# A nanobody interface with the CRISPR protein Csm2

The target was the CRISPR system Cms protein Csm2 from Gammaproteobacteria: MSYQSNQNRTASINLTPIILVTPSAELYDTLAESTAKTIANPAKRGVNKASQLRGFYDELVMWEQRLRQATDIEFNQQLPLIRMINAKVAYAKGRDLVDENYFQLIRHCLNQIKDKETLRNCKLFLEAFMGFYKVYGEK

The starting binder was a nanobody (VHH): QVQLAESGGGLVQPGGSLRLSCSASGGTGGLWVMGWYRQAPGKQRELVASILMSGRPRTNYADSVKGRFTISRDNVEKRVYLEMNNLKPEDTAVYYCNAFVGMRDYWGQGTQVTVSS

In silico complex, binder last:
């Protein structure tokens, strides 16, 4: 049964094809685009503003830049702090700044980060996402 | 750094047409979006139209201009165009070219469009 009214239905995000460990040809193109379309159409007004989402992307970029020359040991020591972005997104969700779809998207992406390569792929996916969000989410 | 050069503004009577052009120089790689915003006196800058410059052309238009304005691109020359038809006094504004590249917004200097009888 739908948990939204027919008049206010928002498509639930399909996270399954977003695989960062083995990037498909579609990951930074059609998958990032369809994801951006979904996030740009929240059921509740005033959530998922581009400036809010940009802040989480910028934090991930900071981590990718900081850890570019890290050893595996150094990377693993910092991985818990990268995962703290999930808590920040959850806090933003609790304040109605982002919706459940965005929270689940970020959690899904961050859970796939295990090394410098998957961190880079996460950053690239979110970068592509933000580019499409400029088209679909521009207020 | 991305530099933008606009042209094509001017004075036109209601019902008339204008074509704006914007070229981009500098910048590298990545997914990017170009488009047009406008700002009338006393109002906030607002989106007019945008177009994805990479891959298939995806467009977005403000409701107020749909059916009258058309955005198009030339990917080779890194150019974007705005065909403005059936212009109304409410379209009077400074029009700014925008490029979103490398997660940064770049802006042109603006070109005045005035629709007056």
């Amino acid at each position: 049964m739908s948990y939204q009214s027919n008049q206010n239905r928002t498509a639930s995000i399909n996270l399954t094809p977003i695989i960062l460990v083995t990037p498909s040809a579609e990951l930074y193109d059609t998958l990032a685009e369809s994801t951006a379309k979904t996030i740009a159409n929240p059921a509740k007004r005033g959530v998922n503003k581009a400036s809010q989402l940009r802040g989480f992307y910028d934090e991930l970029v900071m981590w990718e830049q900081r850890l570019r020359q890290a050893t595996d040991i150094e990377f693993n020591q910092q991985l818990p702090l990268i995962r703290m972005i999930n808590a920040k997104v959850a806090y933003a969700k609790g304040r109605d700044l982002v919706d459940e779809n965005y929270f689940q998207l970020i959690r899904h992406c961050l859970n796939q980060i295990k090394d410098k390569e998957t961190l880079r792929n996460c950053k690239l996916f979110l970068e592509a996402f933000m580019g499409f969000y400029k088209v679909y989410g521009e207020k | 750094q991305v530099q933008l050069a606009e042209s094509g503004g001017g004075l036109v009577q209601p019902g008339g047409s204008l074509r704006l052009s914007c070229s981009a120089s500098g910048g590298t790689g990545g997914l990017w979006v170009m488009g047009w915003y406008r700002q009338a006196p006393g109002k906030q800058r607002e989106l007019v139209a945008s177009i994805l410059m990479s891959g298939r052309p995806r467009t977005n238009y403000a409701d107020s201009v749909k059916g009258r304005f058309t955005i198009s691109r030339d990917n080779v020359e890194k150019r974007v165009y705005l065909e403005m038809n059936n212009l109304k006094p409410e379209d009077t504004a400074v029009y700014y070219c925008n490029a979103f590249v490398g997660m940064r917004d770049y802006w042109g200097q603006g070109t005045q469009v005035t629709v007056s009888s």

The site was largely helical, centered on target residues Met130 to Val135. From the binder's first antigen-binding loop, CDR1, Leu31 lay against Ala128, Gly131 and Phe132, and Val33 against Lys134 and Val135. In CDR2, Leu52 covered target Phe132 and Val135, while Arg58 paired with target Glu33. In CDR3, Phe100 and Asp105 met target Lys134, and Met103 reached target Arg54, Tyr57 and Met130. Framework residues Tyr37, Leu47 and Asn60 between them engaged target Lys134, Val135 and Glu138.

Structures and binding changes were computed rather than measured, and reflect how a prediction model judged each interface. Every variant was built on and compared with the best design so far, called the template. Residues are numbered sequentially along each chain, without an antibody numbering scheme.

## CDR3 beside target Lys134

Arginine in place of binder Phe100 made predicted binding far weaker. The phenyl ring had rested against target Lys134, whose long hydrocarbon stem offers a nonpolar surface. Arginine may have brought an unwelcome positive charge beside that lysine, but the variant could not be placed reliably on the target.

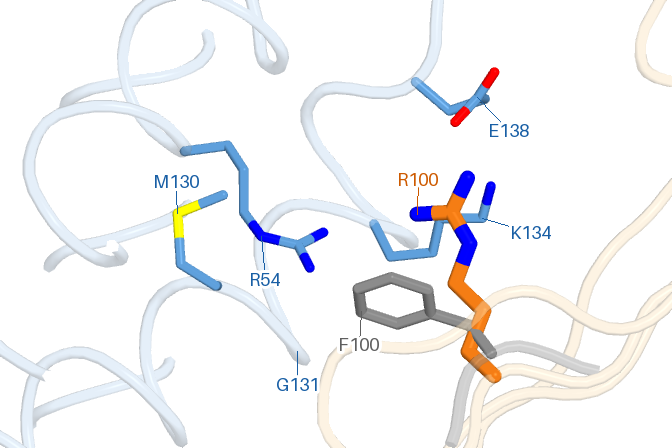
Arginine (orange) in place of Phe100 (gray), overlaid on the template's pose, with target residues including Lys134 and Glu138 in blue. In every panel, a dashed line is a polar contact in that particular model; the text goes by what most predictions agree on, which may be fewer bonds.

Methionine in place of Phe100 was strongly disfavored by the calculation. No dependable binding geometry emerged. Since methionine is uncharged and hydrophobic, the result suggested that the ring's flat shape or rigidity mattered as well as its nonpolar character.

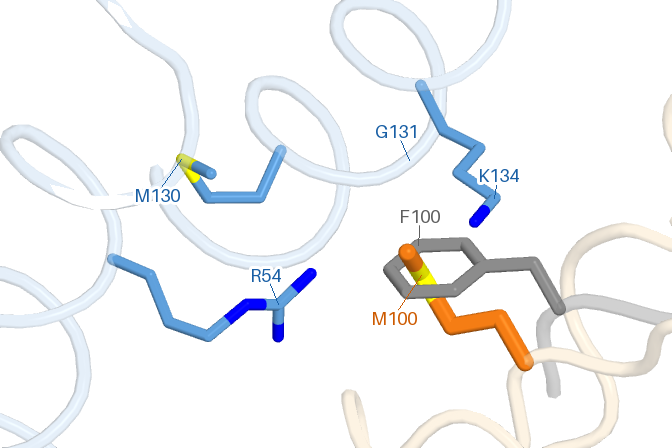
Methionine in place of Phe100, near target Arg54, Met130, Gly131 and Lys134.

With lysine in place of Phe100, predicted affinity decreased sharply. The new contacts were uncertain, but exchanging a ring for a flexible, positive chain plausibly cost packing and added repulsion from target Lys134.

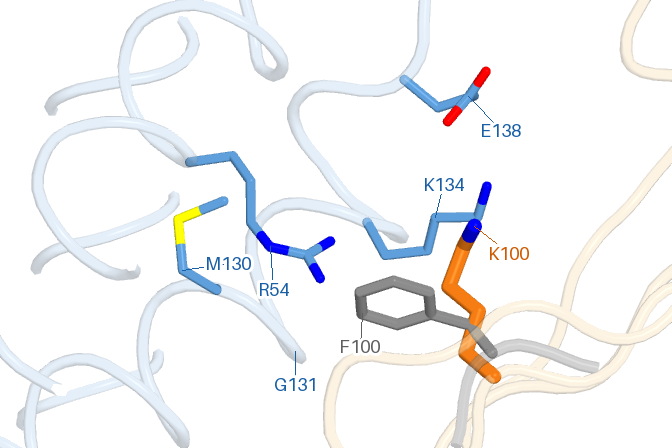
Lysine in place of Phe100, overlaid on the template's pose beside target Gly131, Lys134 and Glu138.

Glutamate in place of Phe100 was predicted to be very damaging. An acid might in principle pair with target Lys134, yet the model found no convincing complex. Opposite charge apparently could not stand in for the ring, and the starting design remained the template.

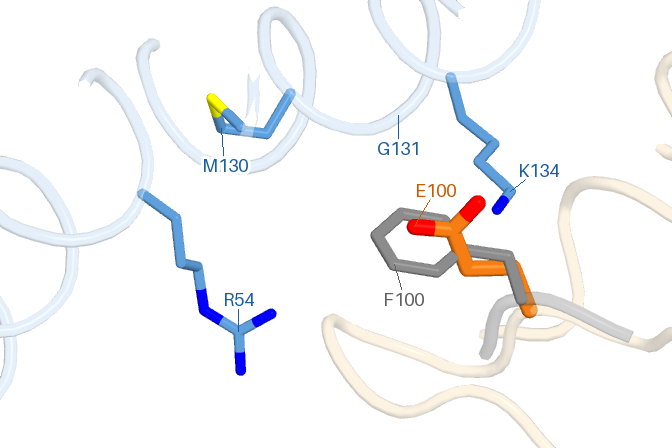
Glutamate in place of Phe100, overlaid on the template's pose beside target Arg54 and Lys134.

## CDR2 facing target Glu33

Glycine in place of binder Arg58 increased predicted affinity. The arginine had formed a salt bridge with target Glu33, whereas glycine only grazed target Val135 and Tyr136. These contacts did not explain the gain, although an exposed salt bridge can be worth little, and glycine may have let the loop settle more easily. This variant became the template. In it, binder Arg56 paired with target Glu33, and binder Phe100 lay against target Gly131 as well as Lys134.

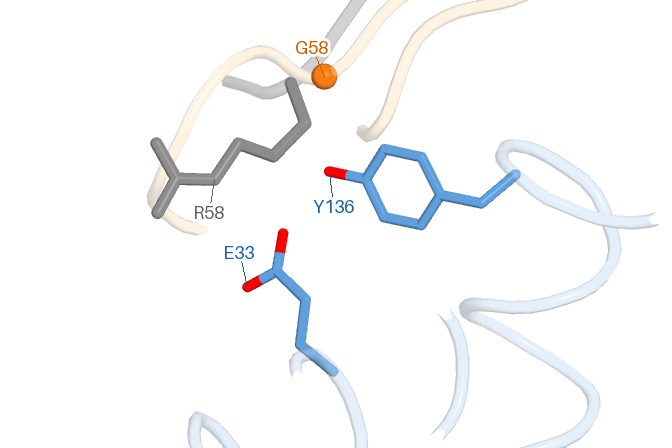
Glycine in place of Arg58, with target Glu33 and Tyr136.

## CDR2 and CDR3 across the site

Lysine in place of Arg56, together with aspartate in place of Phe100, left the nanobody far less likely to bind, by the model. Without a reliable structure, the fate of the salt bridge to target Glu33 was unknown. Lysine preserved a charge while aspartate removed a ring, so the earlier variants cast suspicion on position 100, but the two effects were not separated.

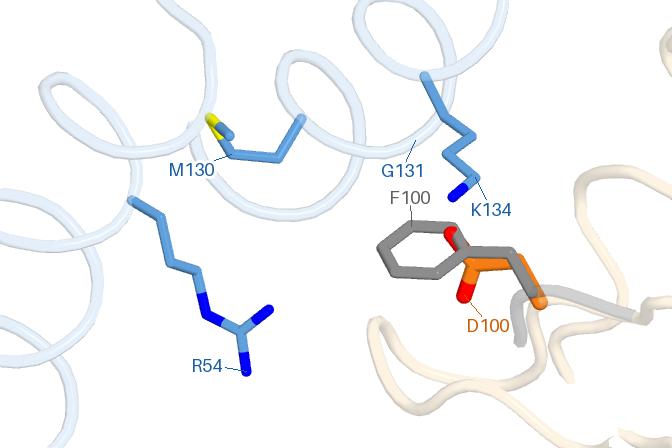
Aspartate in place of Phe100, overlaid on the template's pose near target Gly131 and Lys134.

Lysine in place of Phe100, now on the Gly58 template, made predicted binding much weaker. The ring that had met target Gly131 and Lys134 was gone, and no trustworthy arrangement resulted. The change in CDR2 had evidently not made lysine acceptable here.

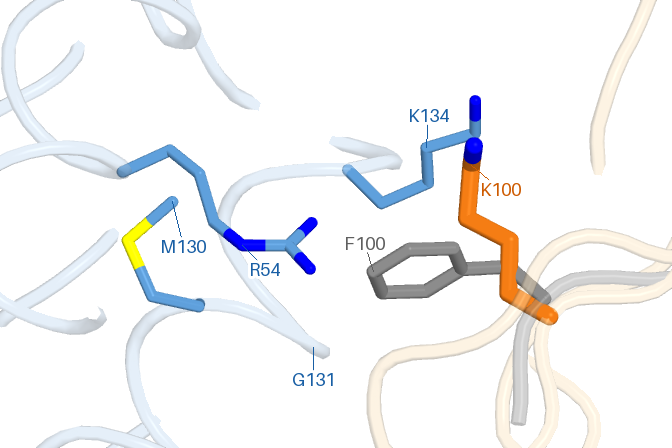
Lysine in place of Phe100, overlaid on the template's pose near target Met130, Gly131 and Lys134.

Glycine in place of Phe100 was heavily disfavored by the calculation. The binder's position was again uncertain. Glycine adds neither charge nor bulk, so loss of the ring's packing was the simplest explanation common to all the replacements at this position.

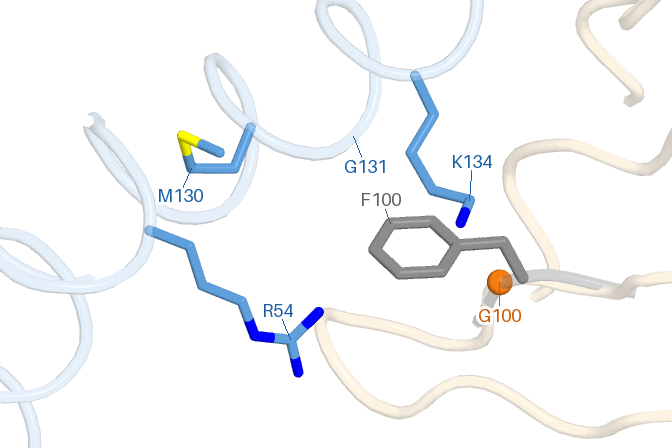
Glycine in place of Phe100, with target Arg54, Met130, Gly131 and Lys134.

Asparagine in place of Arg56, together with isoleucine in place of Thr59, was predicted to be advantageous. Binder position 56 gave up its salt bridge to target Glu33 and kept no consistent target contact. Isoleucine, like threonine before it, only brushed target Val135. The more hydrophobic side chain might have supported the loop, but the contacts offered no clear explanation, and neither replacement could be credited alone. Both were carried forward.

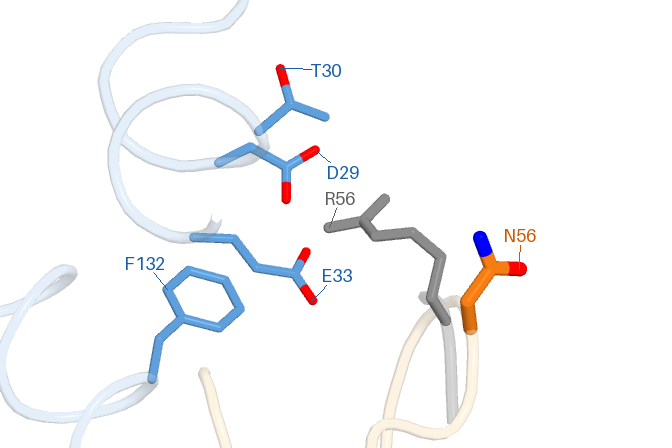
Asparagine in place of Arg56, with target Asp29, Thr30, Glu33 and Phe132.

## Nonpolar side chains in and near the interface

With phenylalanine in place of binder Ile51, predicted affinity fell steeply. This CDR2 isoleucine had made only glancing contact with target Val135, and the variant gave no reliable complex. Lost contact hardly accounted for so large an effect; the bigger ring may instead have disturbed the nanobody's own packing.

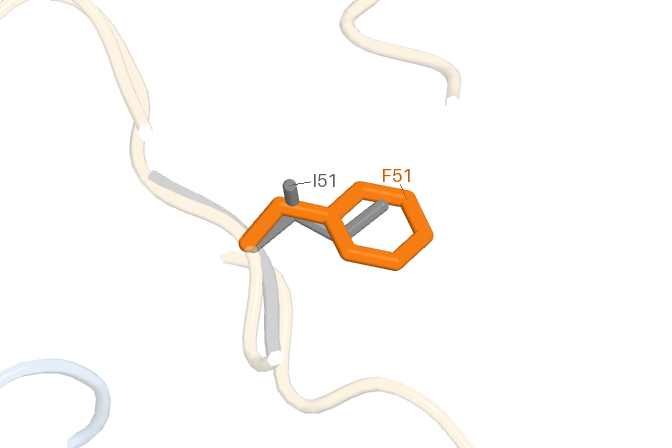
Phenylalanine in place of Ile51, overlaid on the template's pose, with no target residue near enough to be drawn.

Glutamate in place of binder Met103 made binding far less likely, according to the model. The methionine had nestled among target Arg54, Tyr57, Glu127 and Met130, with its backbone hydrogen-bonded to Arg54. The new contacts could not be established, but a carboxylate would probably be costly to shield from water there and might be repelled by Glu127.

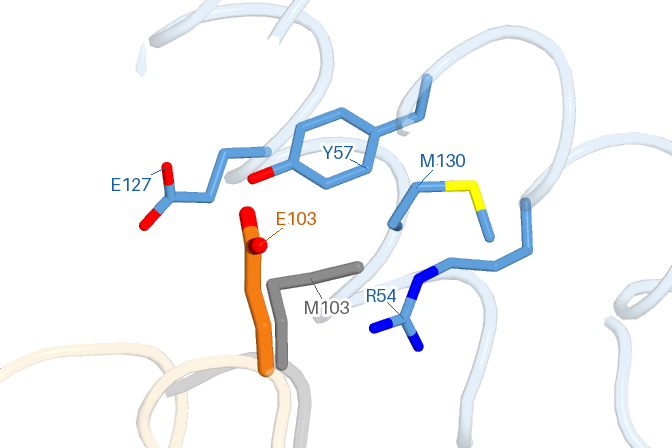
Glutamate in place of Met103, overlaid on the template's pose among target Arg54, Tyr57, Glu127 and Met130.

Phenylalanine in place of binder Leu52 was predicted to be severely damaging. Leucine had fitted against target Phe132, Val135 and Tyr136, while the variant had no well-defined placement. Both side chains are hydrophobic, so size or shape was the likely difficulty. The template stayed unchanged.

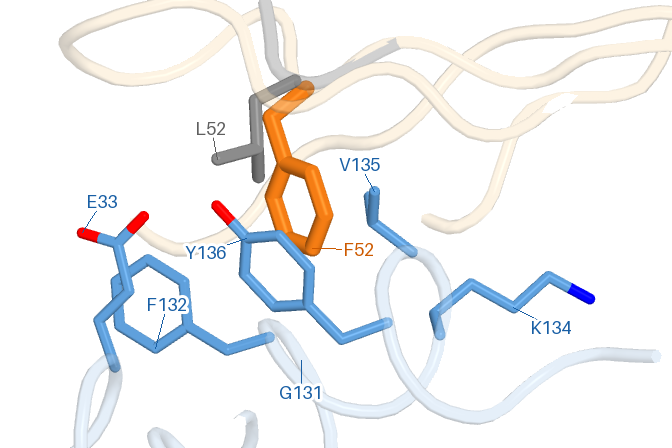
Phenylalanine in place of Leu52, overlaid on the template's pose near target Phe132, Val135 and Tyr136.

## Polar residues near target Lys134 and Val135

Threonine in place of binder Ser50 strengthened predicted binding. Serine had scarcely reached target Lys134 and Val135, whereas threonine formed a hydrogen bond to the Val135 backbone. Its extra methyl group may have held the hydroxyl in a suitable orientation. Although binder Asn60 lost its packing against Val135, this variant became the template.

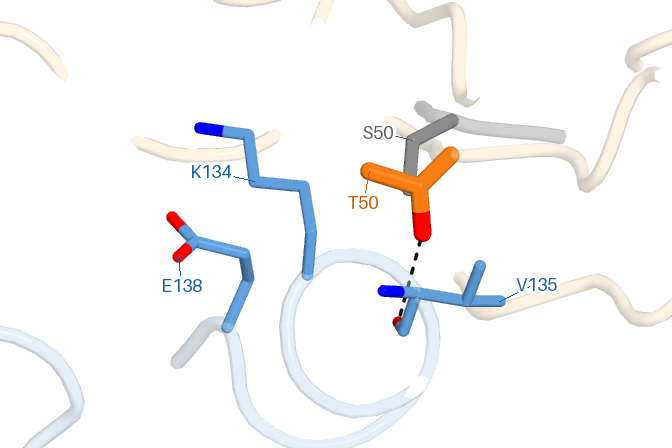
Threonine in place of Ser50, with target Lys134, Val135 and Glu138.

Isoleucine in place of binder Asn98 caused a large decrease in predicted affinity. The asparagine, at the base of CDR3, had only skimmed target Lys134, and the variant's binding geometry was unresolved. A branched, nonpolar group may have suited the surroundings of the lysine's charged tip poorly, or altered the loop.

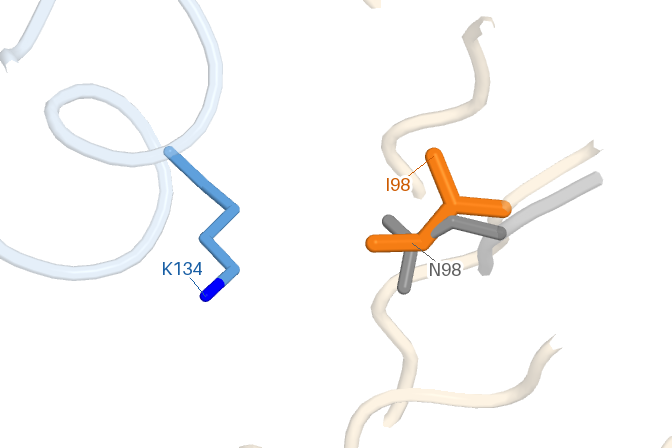
Isoleucine in place of Asn98, beside target Lys134.

Arginine in place of Asn98 was strongly disfavored by the calculation. It put a positive charge close to target Lys134, and binder Tyr37 lost its hydrogen bond to that lysine. Binder Asn60 regained its packing on target Val135, which evidently did not compensate. The two replacements at position 98 suggested a preference for a compact, neutral, polar residue, and the template kept asparagine.

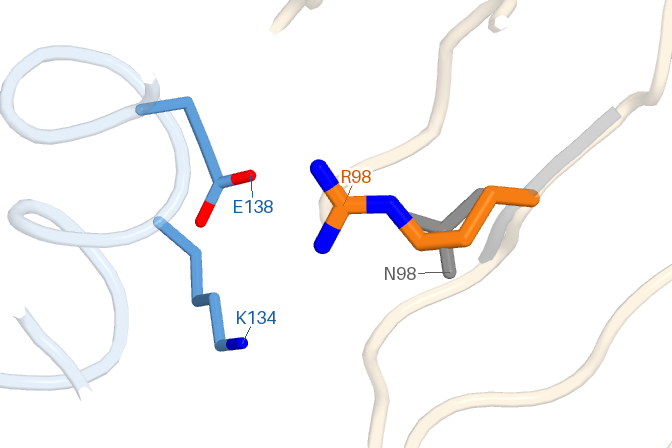
Arginine in place of Asn98, with target Lys134 and Glu138.

## The acidic edge opposite CDR2

Arginine in place of binder Asn56 was predicted to be tolerated, with binding essentially unchanged. Where asparagine had no lasting contact, arginine formed salt bridges with target Asp29 and Glu33. Their benefit may have been offset by the cost of shedding water and immobilizing a long side chain. This hinted that Ile59 had mattered in the earlier paired replacement, though the template had since changed. Asn56 was retained.

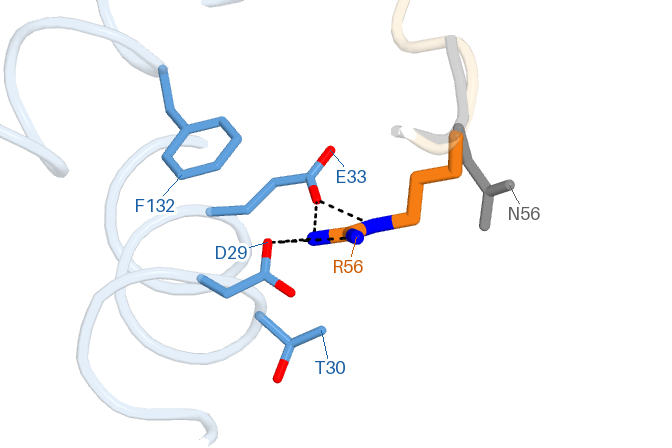
Arginine in place of Asn56, with target Asp29, Thr30, Glu33 and Phe132.

## The interface as a whole

The best design carried threonine in place of Ser50, asparagine in place of Arg56, glycine in place of Arg58 and isoleucine in place of Thr59. Its interface was modelled with confidence, and its predicted binding was far stronger than that of the starting design.

Its sequence was: QVQLAESGGGLVQPGGSLRLSCSASGGTGGLWVMGWYRQAPGKQRELVATILMSGNPGINYADSVKGRFTISRDNVEKRVYLEMNNLKPEDTAVYYCNAFVGMRDYWGQGTQVTVSS

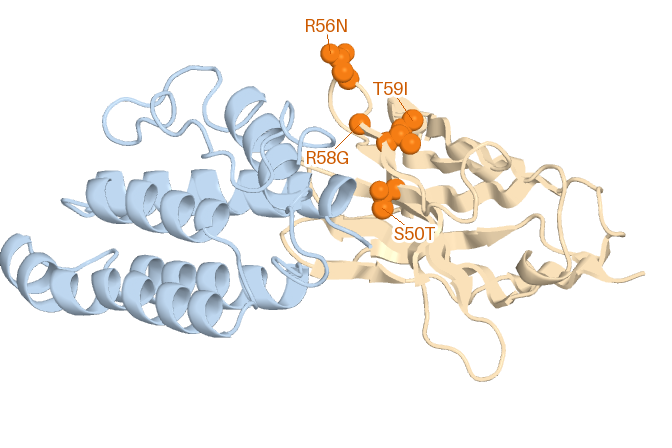
The final complex, with the target pale blue, the binder pale orange and the side chains that differ from the start as orange spheres.

The predictions favored a binder that surrounded target Lys134, with an aromatic ring at position 100, packing from Val33, a hydrogen bond from Tyr37 and a salt bridge from Asp105. They also favored leucine at 52 against target Phe132 and Val135, a flexible nonpolar methionine at 103, and threonine at 50 to reach the Val135 backbone. Binder Leu31, Leu47 and Asn60 completed the interface, although they, like Val33, Tyr37 and Asp105, were never varied.

In CDR2, the calculation preferred glycine to arginine at 58 and favored Asn56 with Ile59, while salt bridges to the target's acidic edge brought no evident advantage. The predictions argued against removing the Phe100 ring, introducing phenylalanine at 51 or 52, placing an acid at 103, or exchanging the small polar Asn98 for a branched hydrophobic or positively charged side chain.